Target, a nitroreductase family deazaflavin-dependent oxidoreductase from Nocardia (possibly one domain of it): MEPGGRGPTARAPRVAGRAPGLAVVVHRGRSSGRRYRTPVTVFARDGVYRVALTYGREVDWLKNILAAGEFELEINGRTETVRAPVVRHDPKASWAPPGVRQALSALGAEFYVEAPRA
Starting binder, a nanobody (VHH): QVQLQESGGGLVQSGGSLRLSCAASRNASFIFYLGWYRQAPGNQRELVASIFDFRRINYVDSVKGRFTISRDIAENTVYLQMNSLNPEDTAVYYCKGLVINDYGGSSYWGKGTQVTVSS

Co-folded model of the target and the binder:
Amino acid sequence: MEPGGRGPTARAPRVAGRAPGLAVVVHRGRSSGRRYRTPVTVFARDGVYRVALTYGREVDWLKNILAAGEFELEINGRTETVRAPVVRHDPKASWAPPGVRQALSALGAEFYVEAPRA
Amino acid sequence: QVQLQESGGGLVQSGGSLRLSCAASRNASFIFYLGWYRQAPGNQRELVASIFDFRRINYVDSVKGRFTISRDIAENTVYLQMNSLNPEDTAVYYCKGLVINDYGGSSYWGKGTQVTVSS
Repeated sequence: MEPGGRGPTARAPRVAGRAPGLAVVVHRGRSSGRRYRTPVTVFARDGVYRVALTYGREVDWLKNILAAGEFELEINGRTETVRAPVVRHDPKASWAPPGVRQALSALGAEFYVEAPRA
Repeated sequence: QVQLQESGGGLVQSGGSLRLSCAASRNASFIFYLGWYRQAPGNQRELVASIFDFRRINYVDSVKGRFTISRDIAENTVYLQMNSLNPEDTAVYYCKGLVINDYGGSSYWGKGTQVTVSS
């Protein structure tokens, strides 16, 4: 992925063992079938993963995982298959932890994607 | 307790360059947003550049093309590369970071680092 850096294999570093954390969404292009790796900030709480759609809903990684109905998530030094991603609308970002919700609200980031944790 | 620490300030001649760093203490979880601010004597602290999440970057007009914000995720550090400095850039520079942990996110200010640009 050229935008966002020249990361080869971008496994989340050991420092990302904190939650919420750095993660990588591994997804496949809908037309090309090529494998892409997109870094995201994942919020893991109450049995689900959530990712704020800070770039909006028209990004390729989101479209790819919705089309596939599943994706691999590289998080905390492991890889997990995650299924059934769903986009949710929350204009006030009430899903997000305190502090984060105010920042997302100020940014106008009203959508997020969530999926159950394995 | 989470601490943000700026470094890289100093005295530089007009036209020169400096690179500022803002590093979180190793107790800190993840910096989700970081803004660089500056405060010249007699002025209010003002935003200069910010990075939100991984790539949503904003600059004020007076530094566009001269300053570049970047991020080292592995070191949990954000940089401000300042080129073509002029005396009007003289200020104490502060980082303000939204740091996320298991309990939520909180914003913290660094202690500041002095940048002095001589003519």

Both chains are numbered sequentially as shown, so the nanobody numbers follow no antibody scheme. The structures are models and the effects on binding are calculated from them; nothing here has been measured.

The site on the target is mostly greasy, with a few polar spots. Strand residues L22, P39, V40, T41 and F43 lie on one side, helix residues V100, A103, L104 and L107 on the other, and loop residues P13, T54, Y55, P98 and G99 around them. In the starting binder, F30 and F32 in CDR1 and F52 and F54 in CDR2 cover much of the greasy surface. D53 hydrogen-bonds to target T41 and T54, while R55 and R56 work around T54 and Y55. CDR3 adds L98, I100 and a backbone-to-backbone hydrogen bond from G105 to P98. Framework residues I73 and A74 touch L22 and P13.

Each round changes one or two binder residues in the running best, which is replaced only when a variant is predicted to do better.

## Round 1: N101Y/G105L

Both changes are in CDR3. The predicted effect is negative, and the starting binder remains the running best. N101 has only a marginal contact with target P20, but G105 holds the backbone hydrogen bond to P98. The variant cannot be placed reliably, so its new contacts are unknown. Leucine's added bulk at 105 may crowd this close backbone contact, though the pair doesn't show which change matters.

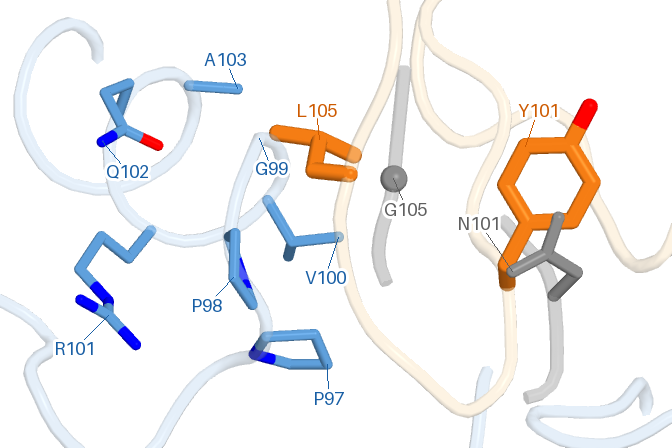
Close-up of N101Y/G105L near target P97, P98 and G99, with the old side chains in gray, the new ones in orange and the target's residues in blue. Only one of the repeated predictions is pictured each time, with dashes for its possible hydrogen bonds; the text counts only contacts that most of the models share.

## Round 2: F32L

This change trims an aromatic side chain in CDR1. The predicted effect is close to neutral, so the running best stays put. F32 packs against T41, V100 and L104; L32 keeps the first two and loses L104. The binder also shifts, costing F52 its contact with A103, D53 its hydrogen bond to T54 and I100 its packing on F43. Leucine is still greasy, which may be why so little changes overall.

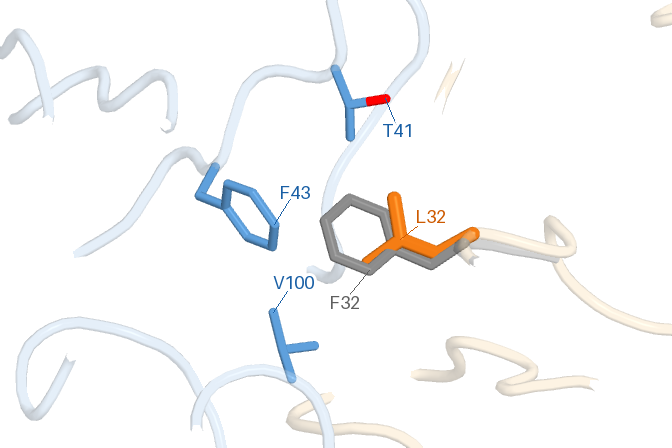
Close-up of F32L beside target T41, F43 and V100.

## Round 3: F52V/R55D

Two CDR2 residues change together. The predicted effect is positive, and the double variant becomes the running best. F52 spans T54, A103, L104 and L107, whereas the smaller V52 touches only A103 and L107. At 55, arginine packs on Y55 and bonds to it through its backbone; aspartate keeps the packing and hydrogen-bonds to Y55. The pose shifts, F54 gains P8, and R56 loses its backbone hydrogen bond to Y55. A short acid may suit the tyrosine's polar hydroxyl, but the two changes are not separated.

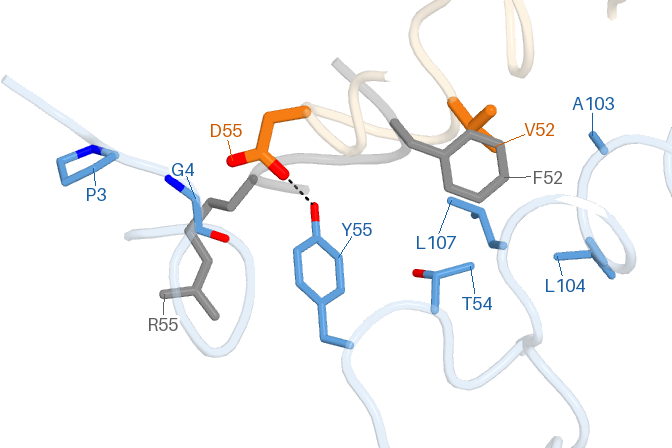
Close-up of F52V/R55D around target T54, Y55, A103 and L107.

## Round 4: R56W/L98N

One change is in CDR2, the other in CDR3. The predicted effect is strongly negative, and neither is kept. In the running best, R56 hydrogen-bonds to the backbone of T54 and packs on Y55 and L107, while L98 packs on G99 and V100. The model gives no dependable position for the variant. Tryptophan lacks arginine's charge and asparagine is more polar than leucine, so either swap could hurt.

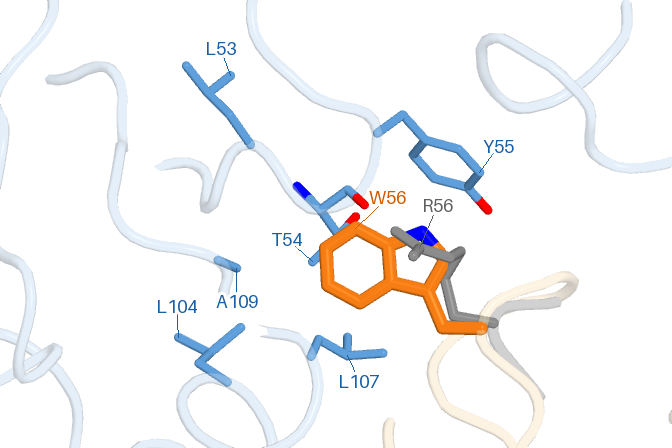
Close-up of R56W near target T54, Y55 and L107.

## Round 5: D53F/F54P

These neighbors sit at the tip of CDR2. The predicted effect is negative, and the running best is unchanged. F53 takes over packing on L22, P39 and V40, which F54 covers in the running best, while P54 moves to Y55. Gone are D53's hydrogen bonds to T41 and T54, D55's bond to Y55 and F32's contact with L104. The greasy patch is still filled, so the lost polar contacts are a plausible reason for the decline.

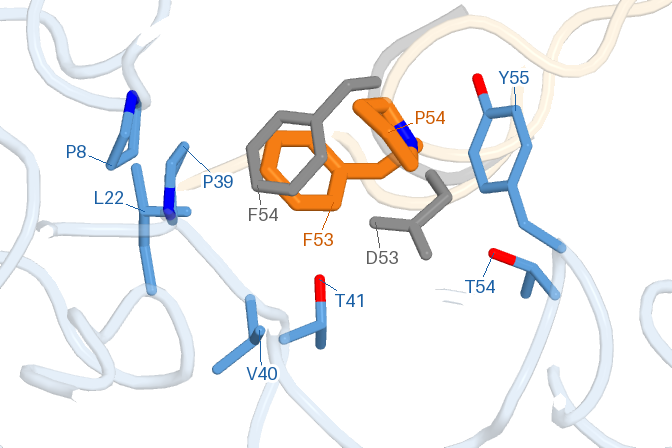
Close-up of D53F/F54P around target L22, V40, T41, T54 and Y55.

## Round 6: D53G

Here D53 changes alone, losing its whole side chain. The predicted effect is again negative, and D53 stays in the running best. G53 makes no lasting contact with the target, so the hydrogen bonds to T41 and T54 disappear. Nearby, D55 picks up P8 as F54 lets go of it. With no second change to blame, the result suggests that the acid itself contributes.

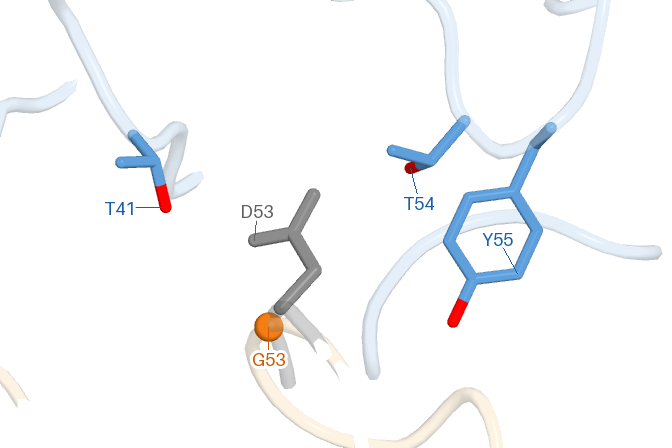
Close-up of D53G beside target T41, T54 and Y55.

## Round 7: F32L/N58P

The CDR1 change from round 2 returns, now with a proline in CDR2. The predicted effect is strongly negative, so the variant is dropped. L32 keeps only faint contact with T41 and V100, where F32 also packs on F43 and L104. N58 grazes L107; P58 grazes Y55 instead. The binder shifts, and F54 loses P8, D55 its bond to Y55 and R56 its bond to the T54 backbone. F32L alone was nearly neutral, which casts suspicion on N58P, although the rest of the binder has changed since then.

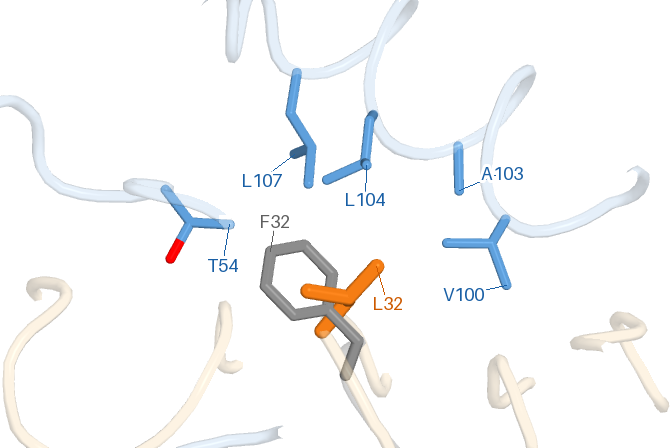
Close-up of F32L near target T54, V100, L104 and L107.

## Round 8: S29F

A small polar residue in CDR1 becomes a large aromatic one. The predicted effect is negligible, and the running best keeps S29. S29 only grazes P20, while F29 packs against it properly. The added contact brings no clear benefit, and the contacts don't explain why.

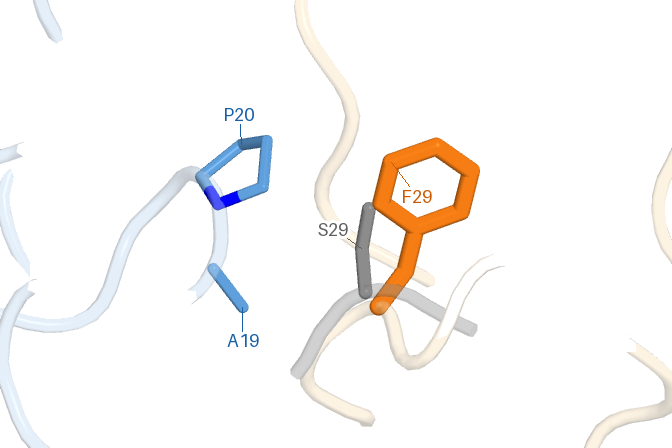
Close-up of S29F beside target A19 and P20.

## Round 9: F32M/F54Y

Two phenylalanines change, one in CDR1 and one in CDR2. The predicted effect is strongly negative, and both phenylalanines stay. F32 packs on T41, F43, V100 and L104, and F54 on P8, L22, P39 and V40. The variant's pose is too uncertain to show what replaces them. Tyrosine's hydroxyl may be unwelcome in the greasy patch under F54, but the share due to each change is unknown.

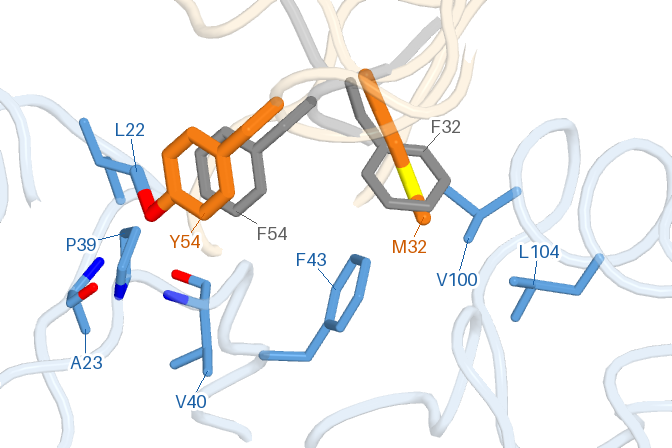
Close-up of F32M/F54Y around target L22, V40, F43, V100 and L104.

## Round 10: D53I/L98E

CDR2 loses an acid and CDR3 gains one. The predicted effect is strongly negative, and the running best is not replaced. D53 supplies hydrogen bonds to T41 and T54, and L98 packs on G99 and V100. No trustworthy pose emerges for the variant. A charged glutamate is a poor match for V100, which may add to the loss of D53.

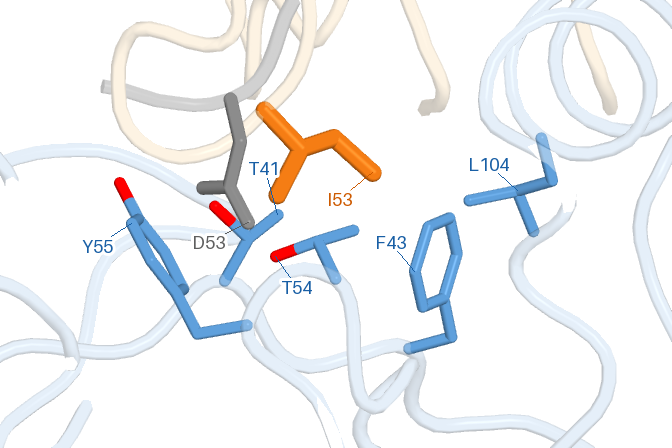
Close-up of D53I near target T41, T54 and Y55.

## Round 11: G104R

This single change puts a long, positively charged side chain in CDR3. The predicted effect is positive, and G104R joins the running best. G104 barely meets P97, and R104 itself has no stable contact with the target. The gains are elsewhere: S29 hydrogen-bonds to the backbone of P20, I73 reaches P13 and Y103 packs on A44. How the arginine would cause them is not clear from the contacts.

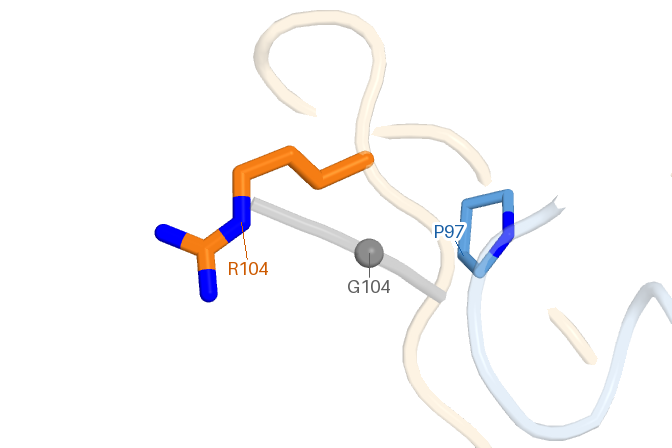
Close-up of G104R beside target P97.

## Round 12: D53L/Y103D

CDR2 loses its acid again, while CDR3 swaps an aromatic for one. The predicted effect is strongly negative, and neither change is carried forward. L53 packs on T41 and bonds to it through its backbone, but the link to T54 is gone. Y103 packs on P20, G21, V42, A44 and I75 and hydrogen-bonds to N76; D103 instead forms salt bridges with R18 and R45.

The pose shifts. F30 gains P20, D55 a bond to T54 and I73 L22, while S29 loses P20 and Y33 loses A103. The new salt bridges apparently don't make up for the broad aromatic contact and D53's polar ones.

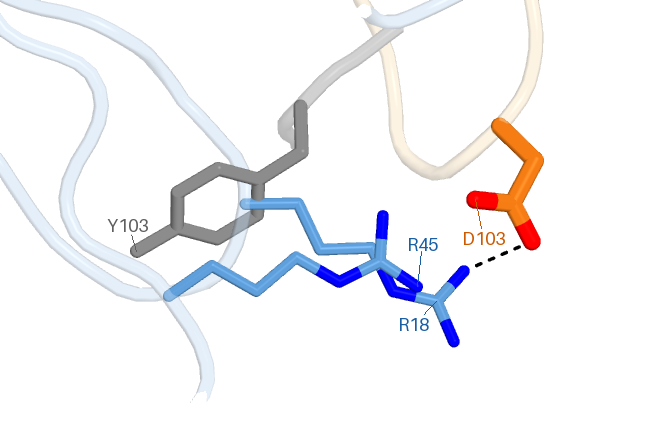
Close-up of Y103D with target R18 and R45.

## Round 13: D53I

This change, seen in round 10 with L98E, is now made alone. The predicted effect is negative, and D53 remains. I53 still packs on T41 and T54 but has neither hydrogen bond. I100 gains V100 and Y103 gains R45, whereas S29 loses its bond to P20 and Y33 its contact with A103. Packing without polar pairing seems insufficient here. The milder drop than in round 10 hints that L98E did harm too, though the running best has changed in between.

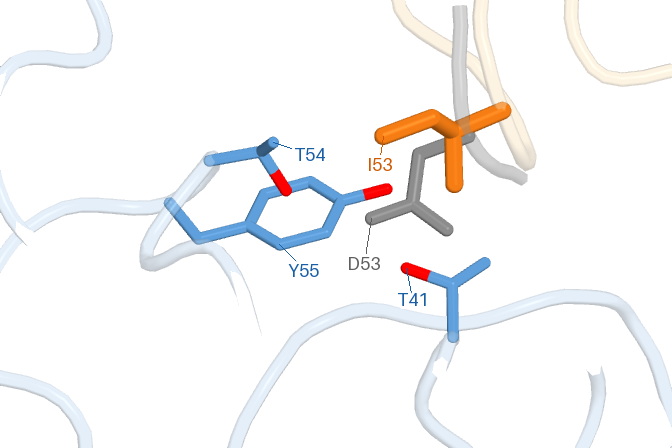
Close-up of D53I beside target T41, T54 and Y55.

## Round 14: Y33I/D53H

One change is in CDR1, the other in CDR2. The predicted effect is strongly negative, and the running best survives intact. Y33 packs on A103, and D53 has its usual bonds to T41 and T54. The variant has no clear pose, so its contacts can't be compared. Histidine lacks aspartate's negative charge, which may matter, but Y33I could also contribute.

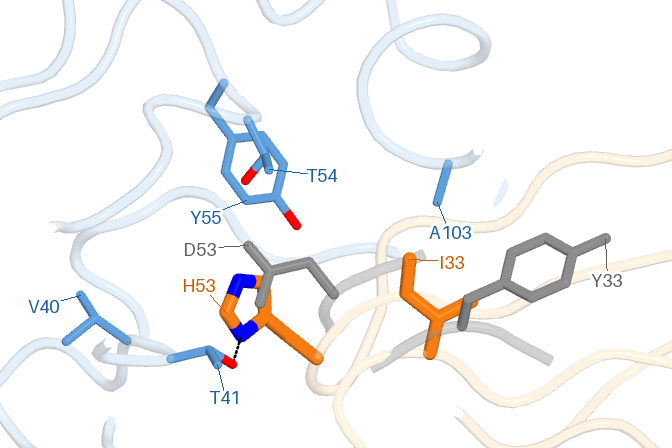
Close-up of Y33I/D53H near target T41, T54, Y55 and A103.

## Round 15: F30Y

This CDR1 change adds only a hydroxyl to the ring. The predicted effect is negative, and F30 is retained. Both residues pack on L22 and T41, so the listed contacts don't account for the drop. The extra polarity beside L22 is one possible cause.

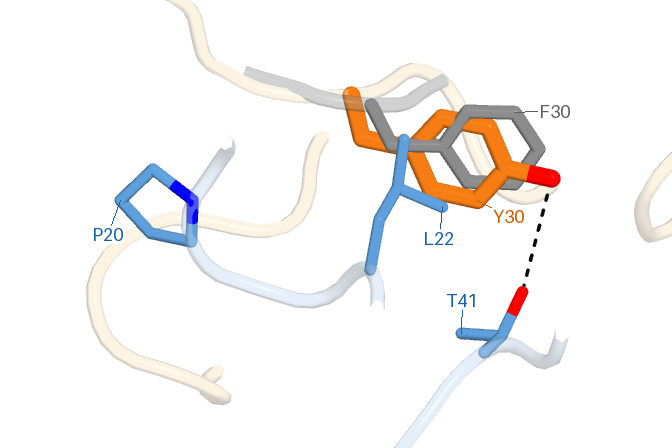
Close-up of F30Y beside target P20, L22 and T41.

## Round 16: F30I/S107Y

CDR1 swaps an aromatic for a smaller greasy residue, and CDR3 gains a tyrosine. The predicted effect is strongly positive, and the pair enters the running best. Neither new side chain does much directly: I30 grazes L22 and Y107 grazes A103. The pose shifts, bringing I73 onto L22 and Y103 onto R45 and P97. In exchange, Y33 loses A103, D53 its packing on T54 and D55 its backbone bond to Y55. The benefit may come from this resettling, and it can't be assigned to either change.

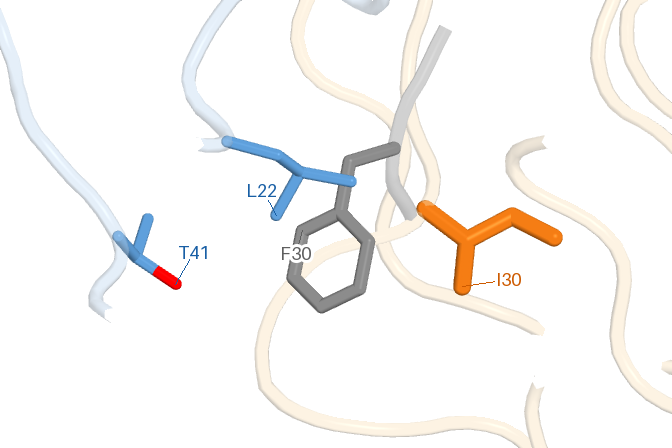
Close-up of F30I near target L22 and T41.

## The best design and what the site wants

The overall best is the round 16 variant, with F30I, F52V, R55D, G104R and S107Y relative to the start. Its predicted improvement over the starting binder is large, and its modelled interface is confident.

Best design: QVQLQESGGGLVQSGGSLRLSCAASRNASIIFYLGWYRQAPGNQRELVASIVDFDRINYVDSVKGRFTISRDIAENTVYLQMNSLNPEDTAVYYCKGLVINDYRGSYYWGKGTQVTVSS

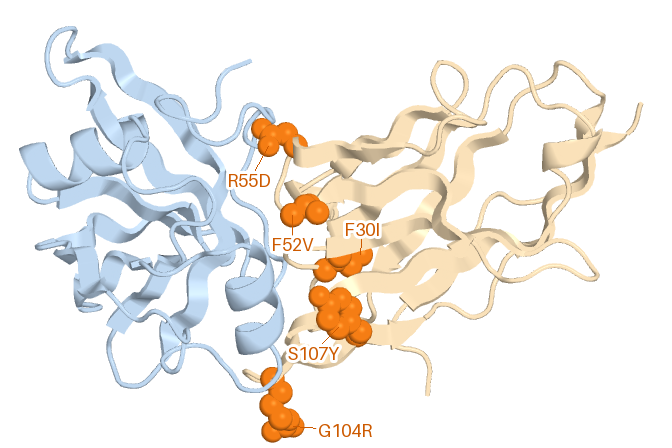
The whole complex, with the target in pale blue, the binder in pale orange and the side chains that differ from the start as orange spheres.

The predictions favor a binder that fills the greasy surface while pairing with its few polar spots. F54 covers L22, P39 and V40, and F32 reaches T41, F43, V100, L104 and L107. A greasy side chain suits both places. Leucine at 32 was tolerated once, but replacements made alongside other changes did badly.

Position 53 gives the firmest lesson: keep the aspartate. Glycine and isoleucine each hurt on their own, and every pair that replaced it also lost ground. In the final model it bonds to T54. D55 pairs with Y55, and R56 with the backbone of T54, but their value is less certain because 55 and 56 were only changed together with other residues.

In CDR3, the predictions favor keeping G105 small beside P98 and Y103 aromatic against R45, P97 and P98. They also advise against polar or acidic residues at 98, though none of these positions was tested alone. At 30, tyrosine is disfavored, while isoleucine is supported only together with S107Y. G104R helps by itself without touching the target steadily, a reminder that a useful change need not make a contact of its own.